Reshaping a minibinder against a YqcC-like protein

The binder covers a patch of helices and loops on a YqcC-like domain-containing protein from Pasteurellaceae. Aromatic rings and prolines make much of this surface hydrophobic, while charged and polar side chains offer partners for salt bridges and hydrogen bonds. Every structure here is modelled, and every verdict on binding is computed rather than measured.

The target sequence is: MKTKVRQHLTDLEIALRTHKQWDAVAPSLEDLANDQPFCIGTLSPTQWLQWVFIPRMHALLDAGADLPRNFSITPYLEEALKDESYLKAIHQPVLLIELLLKD

The starting binder, 72 residues long, is: GNEPVDVKKAVKALKQIAEEQPGYRLLYLFAKDAYKDFKTVTAREILDFFKLVMLPGAAERALEEVLRRVNS

Predicted starting complex, target first:
């Protein structure tokens, strides 16, 4: 399970990089300190994936912590990225993670 | 954290919070989707989901508010 989640996180990073959605410069500390879910208002969906979701999941894996289960973030991506040609590429690795962590 | 929380009550609480804080509308909709097949979830499971999508302090405050509304 952990190995498969790491692979899907890697695939997500590759998809973001392939579609030019992987920024070299981090968002400001102010933008990251947003209390809203998904950092709505300060981060785009792809910035949230790159700077918040991916690092959070790797940190949990590296610490040997229990991973979150039974969560759903793909509907956010579907709505926020519905007009982007790369939605399918971003969606697939995230959906596979959700399915692995579903009871 | 292992105490069961009624899903319908938790989702209703999130809907009420989202009416007051529009940024929570997505959290409400996605929690409703994530938990649609469960009658209960634990407070820990809710917190873990919130911490995935929010800063830890904000996640803890959001859970506290959900539980306050569920138990009121």
């Amino acid at each position: 399970m952990k190995t498969k989640v790491r692979q899907h996180l890697t695939d997500l990073e590759i998809a973001l990089r392939t579609h030019k959605q992987w920024d070299a410069v981090a968002p400001s500390l102010e933008d990251l300190a947003n209390d809203q879910p998904f950092c709505i208002g300060t981060l785009s969906p792809t910035q949230w994936l790159q700077w918040v979701f991916i690092p959070r999941m790797h940190a949990l894996l590296d610490a040997g912590a229990d991973l979150p289960r039974n969560f759903s973030i793909t509907p956010y991506l579907e709505e926020a990225l519905k007009d982007e040609s790369y939605l399918k590429a971003i969606h697939q690795p995230v959906l596979l993670i959700e399915l692995l962590l579903k009871d | 954290g292992n105490e069961p929380v009624d899903v319908k009550k938790a989702v209703k609480a999130l809907k009420q919070i989202a009416e007051e804080q529009p940024g929570y509308r997505l959290l409400y909709l996605f929690a409703k989707d994530a938990y649609k097949d469960f009658k209960t979830v634990t407070a820990r499971e809710i917190l873990d989901f919130f911490k995935l999508v929010m800063l830890p302090g904000a996640a803890e405050r959001a859970l506290e508010e959900v539980l306050r509304r569920v138990n009121s």

The binder's second helix lays L26, L27 and F30 across target P37, F38, I40, P75 and Y76. Its third helix sets F49, L52 and V53 against target F38, W48, F53 and F71, and its fourth meets target D35. Each step is compared with the baseline, the best design so far, and only improvements are carried forward.

The first step, L55→R in the loop after the third helix, leaves predicted binding about the same. The leucine rests on target A33; the arginine keeps that contact, hydrogen bonds to the A33 backbone and forms a salt bridge with target D35. The cost of stripping water from these groups may cancel the gain.

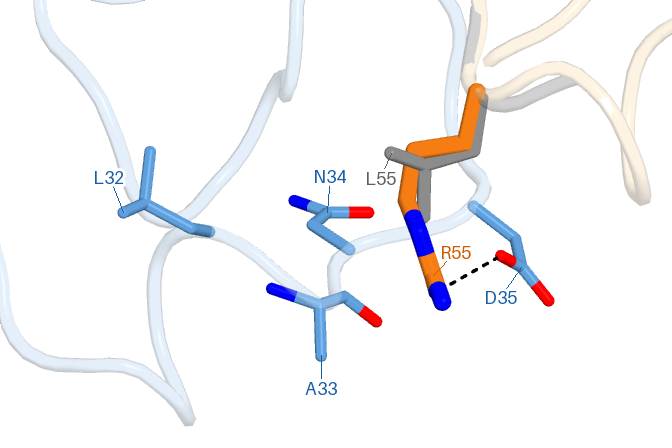
L55→R, with the old side chain in gray, the new one in orange, and target L32, A33, N34 and D35 in blue. Dashes in these pictures mark polar contacts in a single prediction; the text counts only contacts that most of the models share.

D33→N, in the second helix, also makes no appreciable difference to the prediction. Acid and amide both hydrogen bond to target S72, so the charge appears dispensable.

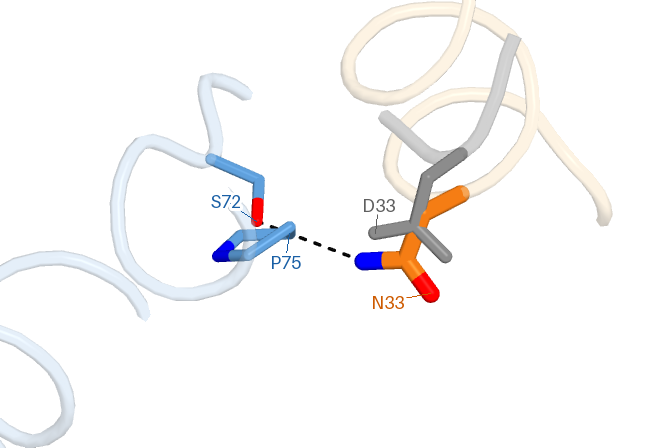
D33→N beside target S72 and P75.

Combining Y24→N and L26→F in the second helix with L55→R gives a better predicted binder, which becomes the baseline. Binder residue 24 only grazes the target before and after. F26 keeps the leucine's contacts with target F38, I40 and Y76 and extends to target E79, which also gains a salt bridge from binder R25. Binder R55 again pairs with target D35. The broader ring is a plausible contributor, but this step cannot separate the three changes.

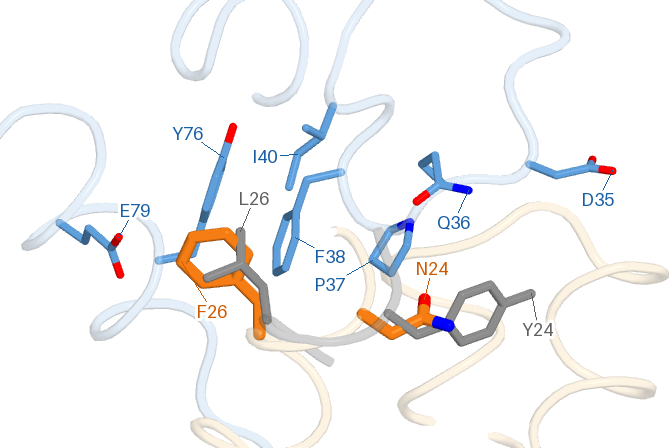
L26→F and Y24→N with target Q36, P37, F38, I40, Y76 and E79.

With R25→K, the complex is predicted to be about as stable as before. The shorter lysine gives up the salt bridge and merely brushes target E79, suggesting that this pairing adds little by itself.

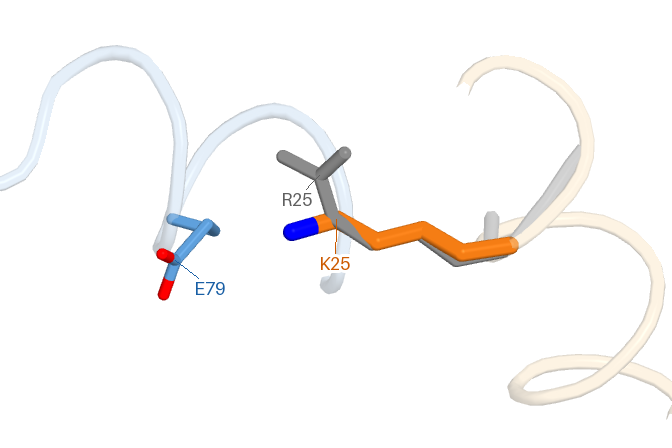
R25→K next to target E79.

V53→E, at the end of the third helix, is predicted to destabilize the complex severely. The valine sits against target F38 and W48 and shares a backbone hydrogen bond with that same F38. With glutamate, the binder cannot be placed reliably, probably because burying a charge among aromatic rings is so costly.

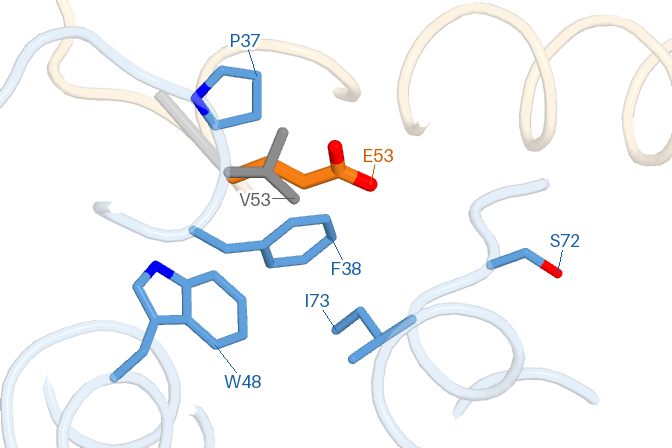
V53→E with target P37, F38 and W48.

Next door, L52→K makes a far poorer predicted binder. The leucine nestles against target F53, P68 and F71, whereas the lysine variant has no trustworthy bound arrangement. These nonpolar partners presumably offer too little to replace the water around a charged amine.

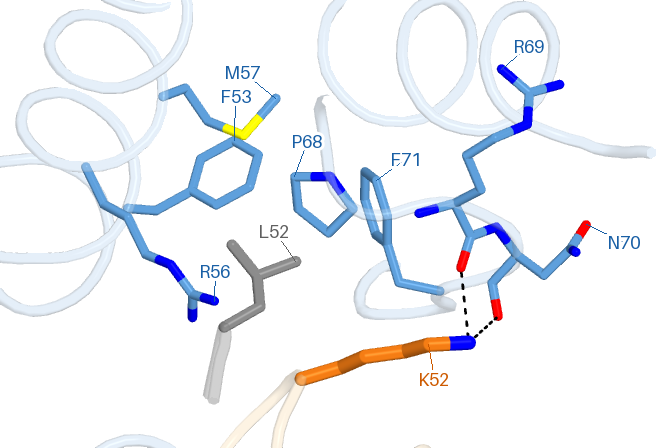
L52→K among target F53, R56, M57, P68 and F71.

N24→Y restores the starting residue and is predicted to stabilize the complex, so it is kept. Where asparagine skims target Q36 and P37, the tyrosine now settles onto P37, a common pairing of aromatic ring and proline. Elsewhere, binder Q21 gains a hydrogen bond to target Q36 and binder F30 reaches target N70, while binder D33, A34 and F38 lose contacts with target S72, F71 and N70, respectively. The benefit may involve this wider shift.

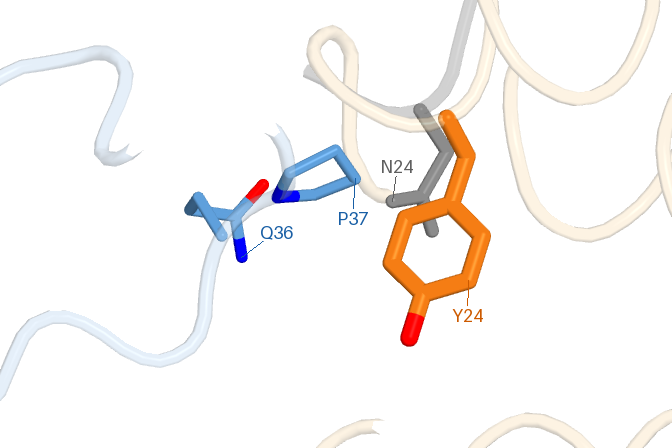
N24→Y beside target Q36 and P37.

Together, Q21→V, L27→G and R61→Y yield a much poorer predicted binder. Each removes an interaction: the hydrogen bond from binder loop residue 21 to target Q36, the leucine's packing against target P37, and the fourth helix's salt bridge to target D35. Binder F49 also leaves target F71, and binder E45 comes near the like charge of target D103. No single change can be blamed.

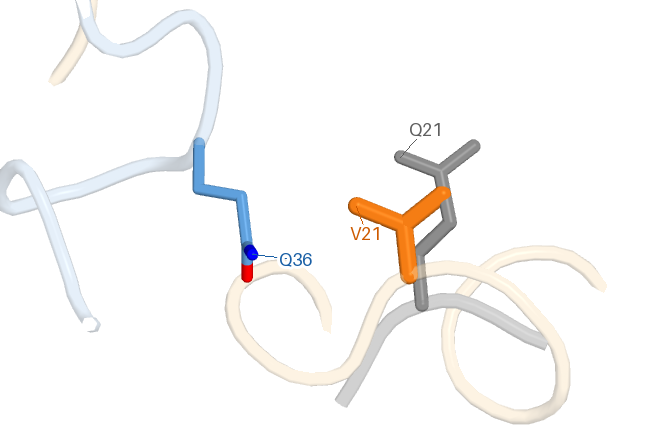
Q21→V next to target Q36.

F30→Q, in the second helix, is neither a better nor a poorer predicted binder. The phenylalanine lies on target N70, F71 and S72; the glutamine instead meets target F38, S72, I73, P75 and Y76. Binder D33 regains its hydrogen bond to target S72, while binder Q21 loses its own to target Q36. An aromatic ring seems unnecessary here.

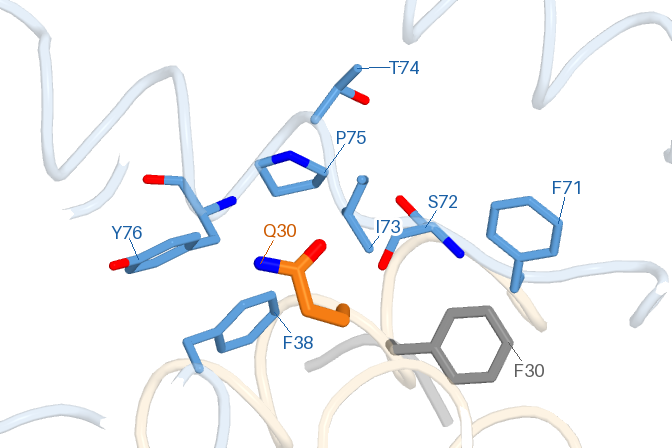
F30→Q with target F38, F71, S72, I73, P75 and Y76.

G23→I, near the start of the second helix, is predicted to destabilize the complex greatly. The glycine lies just within reach of target Q36, P37 and I40. Isoleucine presses against Q36 and I40, binder Q21 loses its hydrogen bond, and binder E45 nears target D103. The added contact may amount to crowding where the helix needs to approach closely.

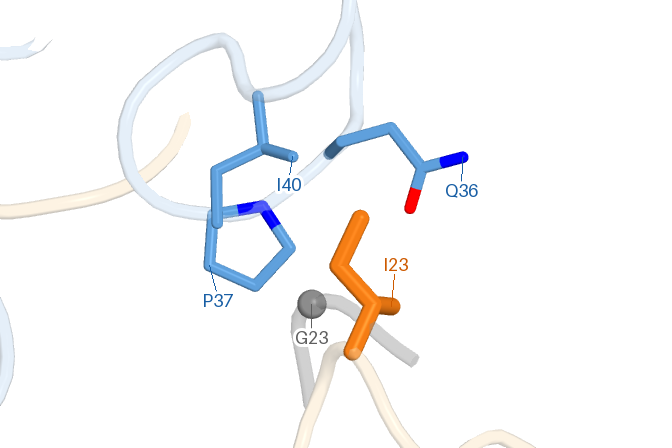
G23→I facing target Q36, P37 and I40.

In the fourth helix, A58→N produces a far poorer predicted binder. The alanine rests against target D35. Asparagine adds a hydrogen bond to it, and the backbone of binder G23 gains one to target Q36, but binder R61 loses its salt bridge to D35. The larger side chain may displace a more valuable partner.

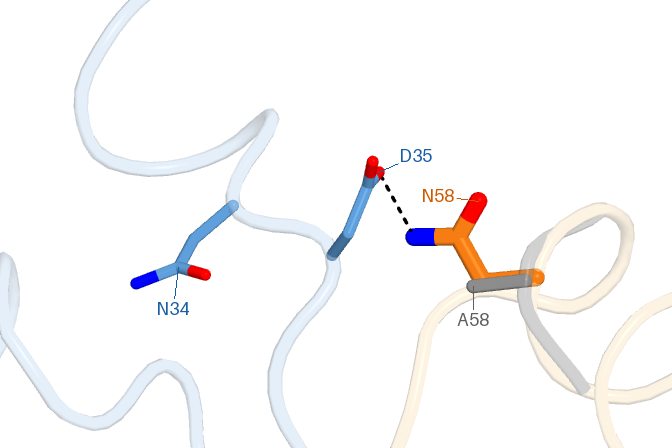
A58→N beside target N34 and D35.

E45→V, in the third helix, is predicted to stabilize the complex and joins the baseline. The glutamate hardly reaches target N70 and the valine makes no lasting contact, so the contacts do not explain the gain. Relief of repulsion is one possibility, since E45 approaches target D103 in some earlier models.

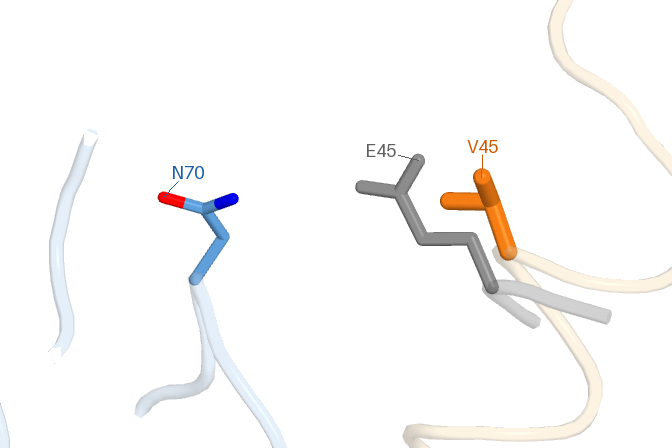
E45→V near target N70.

A large predicted destabilization follows G23→F. Like isoleucine, the ring leans on target Q36 and I40 and costs binder Q21 its hydrogen bond. That bond also disappears with F30→Q, without harm, so lack of room is the likelier explanation.

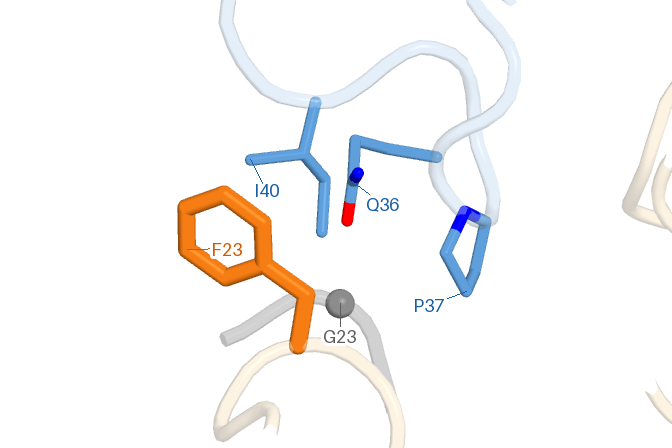
G23→F facing target Q36, P37 and I40.

Q21→E leaves the predicted stability essentially where it is. Glutamate can accept a hydrogen bond much as glutamine does, and the link to target Q36 persists. An extra bond from the backbone of binder G23 to the same residue brings no evident benefit.

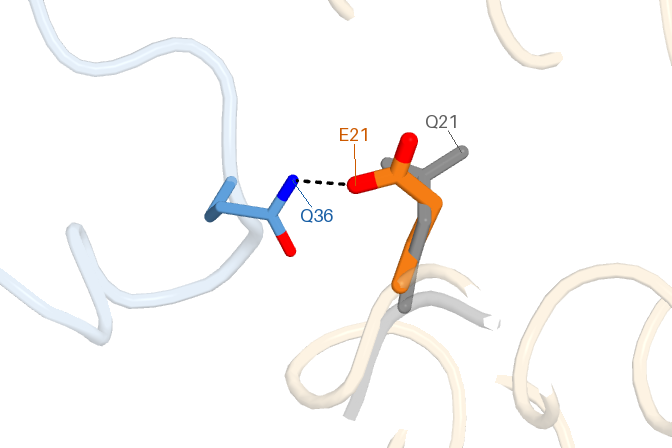
Q21→E next to target Q36.

F26→L, a return to the starting residue, gives a much poorer predicted binder. Leucine still touches target F38, I40 and Y76 but falls short of target P75 and E79, and binder R25 loses its salt bridge. Because R25→K sheds that bridge harmlessly, the ring's wider coverage probably matters more in this baseline.

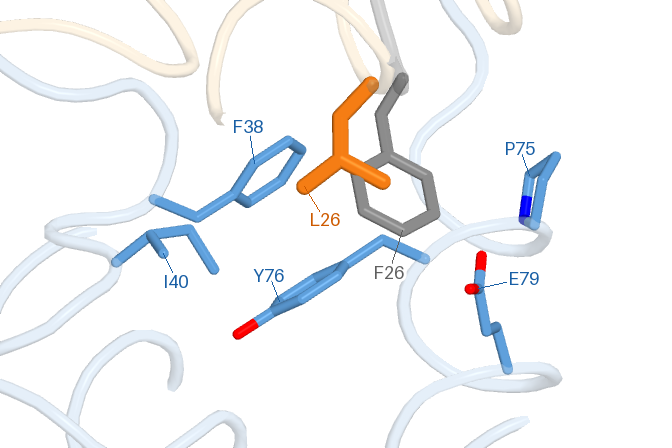
F26→L among target F38, I40, P75, Y76 and E79.

F30→T makes a better predicted binder and is carried forward. Threonine trades the ring's contacts with target N70 and F71 for target F38, I73 and P75, keeping S72. Binder D33 now lies against target S72 and P75 and hydrogen bonds to the serine, while binder Q21 loses its bond. Glutamine causes much the same rearrangement without a gain, so threonine's compact shape may simply fit better.

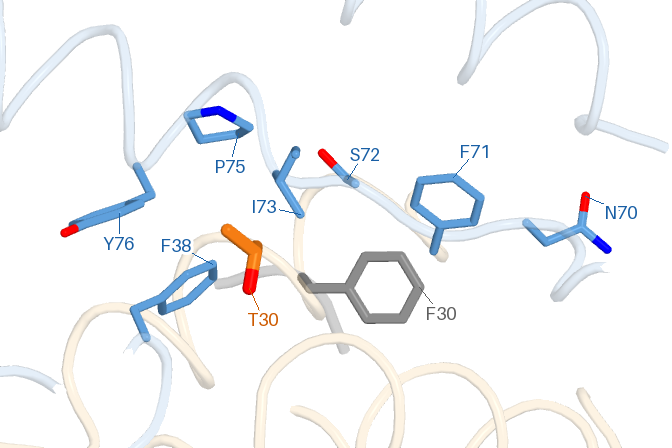
F30→T with target F38, N70, F71, S72, I73 and P75.

The combination of R25→P, F26→V and D48→R is predicted to bind about as well as the baseline, which stays. Proline drops the salt bridge to target E79, and valine covers only target F38, I40 and Y76. In the third helix, R48 keeps the contact with target P68 and adds a salt bridge to target D66. Binder Q21, P22 and G23 all engage target Q36, while binder T30 leaves target I73. Gains may be offsetting losses, but in this setting a small residue at binder position 26 is tolerated.

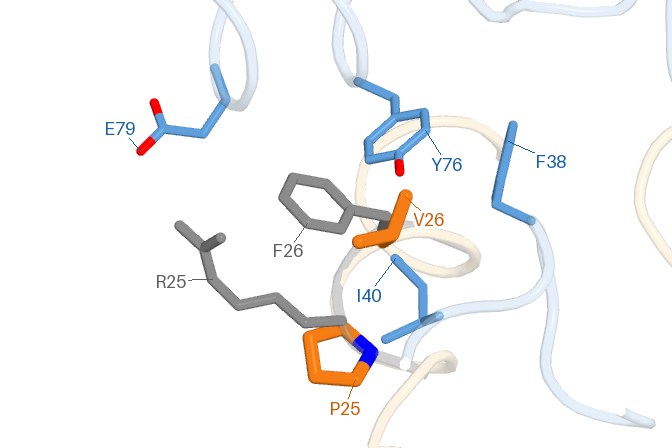
F26→V and R25→P with target F38, I40, Y76 and E79.

The best design overall carries L26→F, F30→T, E45→V and L55→R, and is a far better predicted binder than the starting one. Its sequence is: GNEPVDVKKAVKALKQIAEEQPGYRFLYLTAKDAYKDFKTVTARVILDFFKLVMRPGAAERALEEVLRRVNS

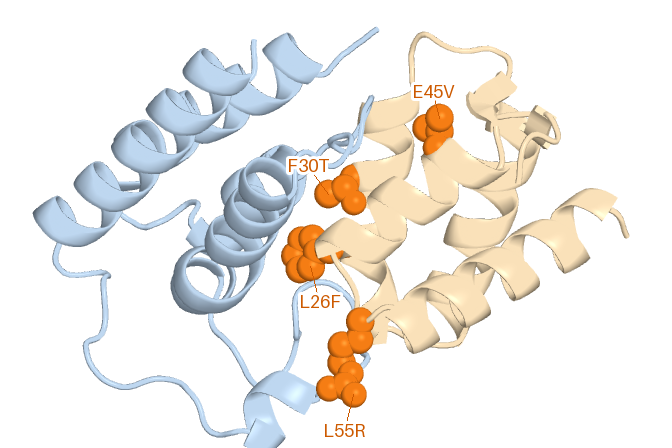
The whole final complex, with the target in pale blue, the binder in pale orange, and the side chains that differ from the start as orange spheres.

The predictions favor a hydrophobic core of binder L52 and V53 against the target's aromatic rings, with Y24 and L27 on target P37. At binder position 26 they prefer phenylalanine to leucine, although valine passes in the company of other changes. They favor a compact threonine at binder position 30, valine over glutamate at 45, and a small A58 alongside the salt bridge from binder R61 to target D35.

They argue against charge at binder positions 52 and 53, against bulk in place of binder G23, and against crowding target D35 from position 58. The single swaps to polar residues at binder positions 21, 25, 33 and 55 matter little. On this surface, predicted binding seems to depend more on well-fitted packing than on extra hydrogen bonds or salt bridges.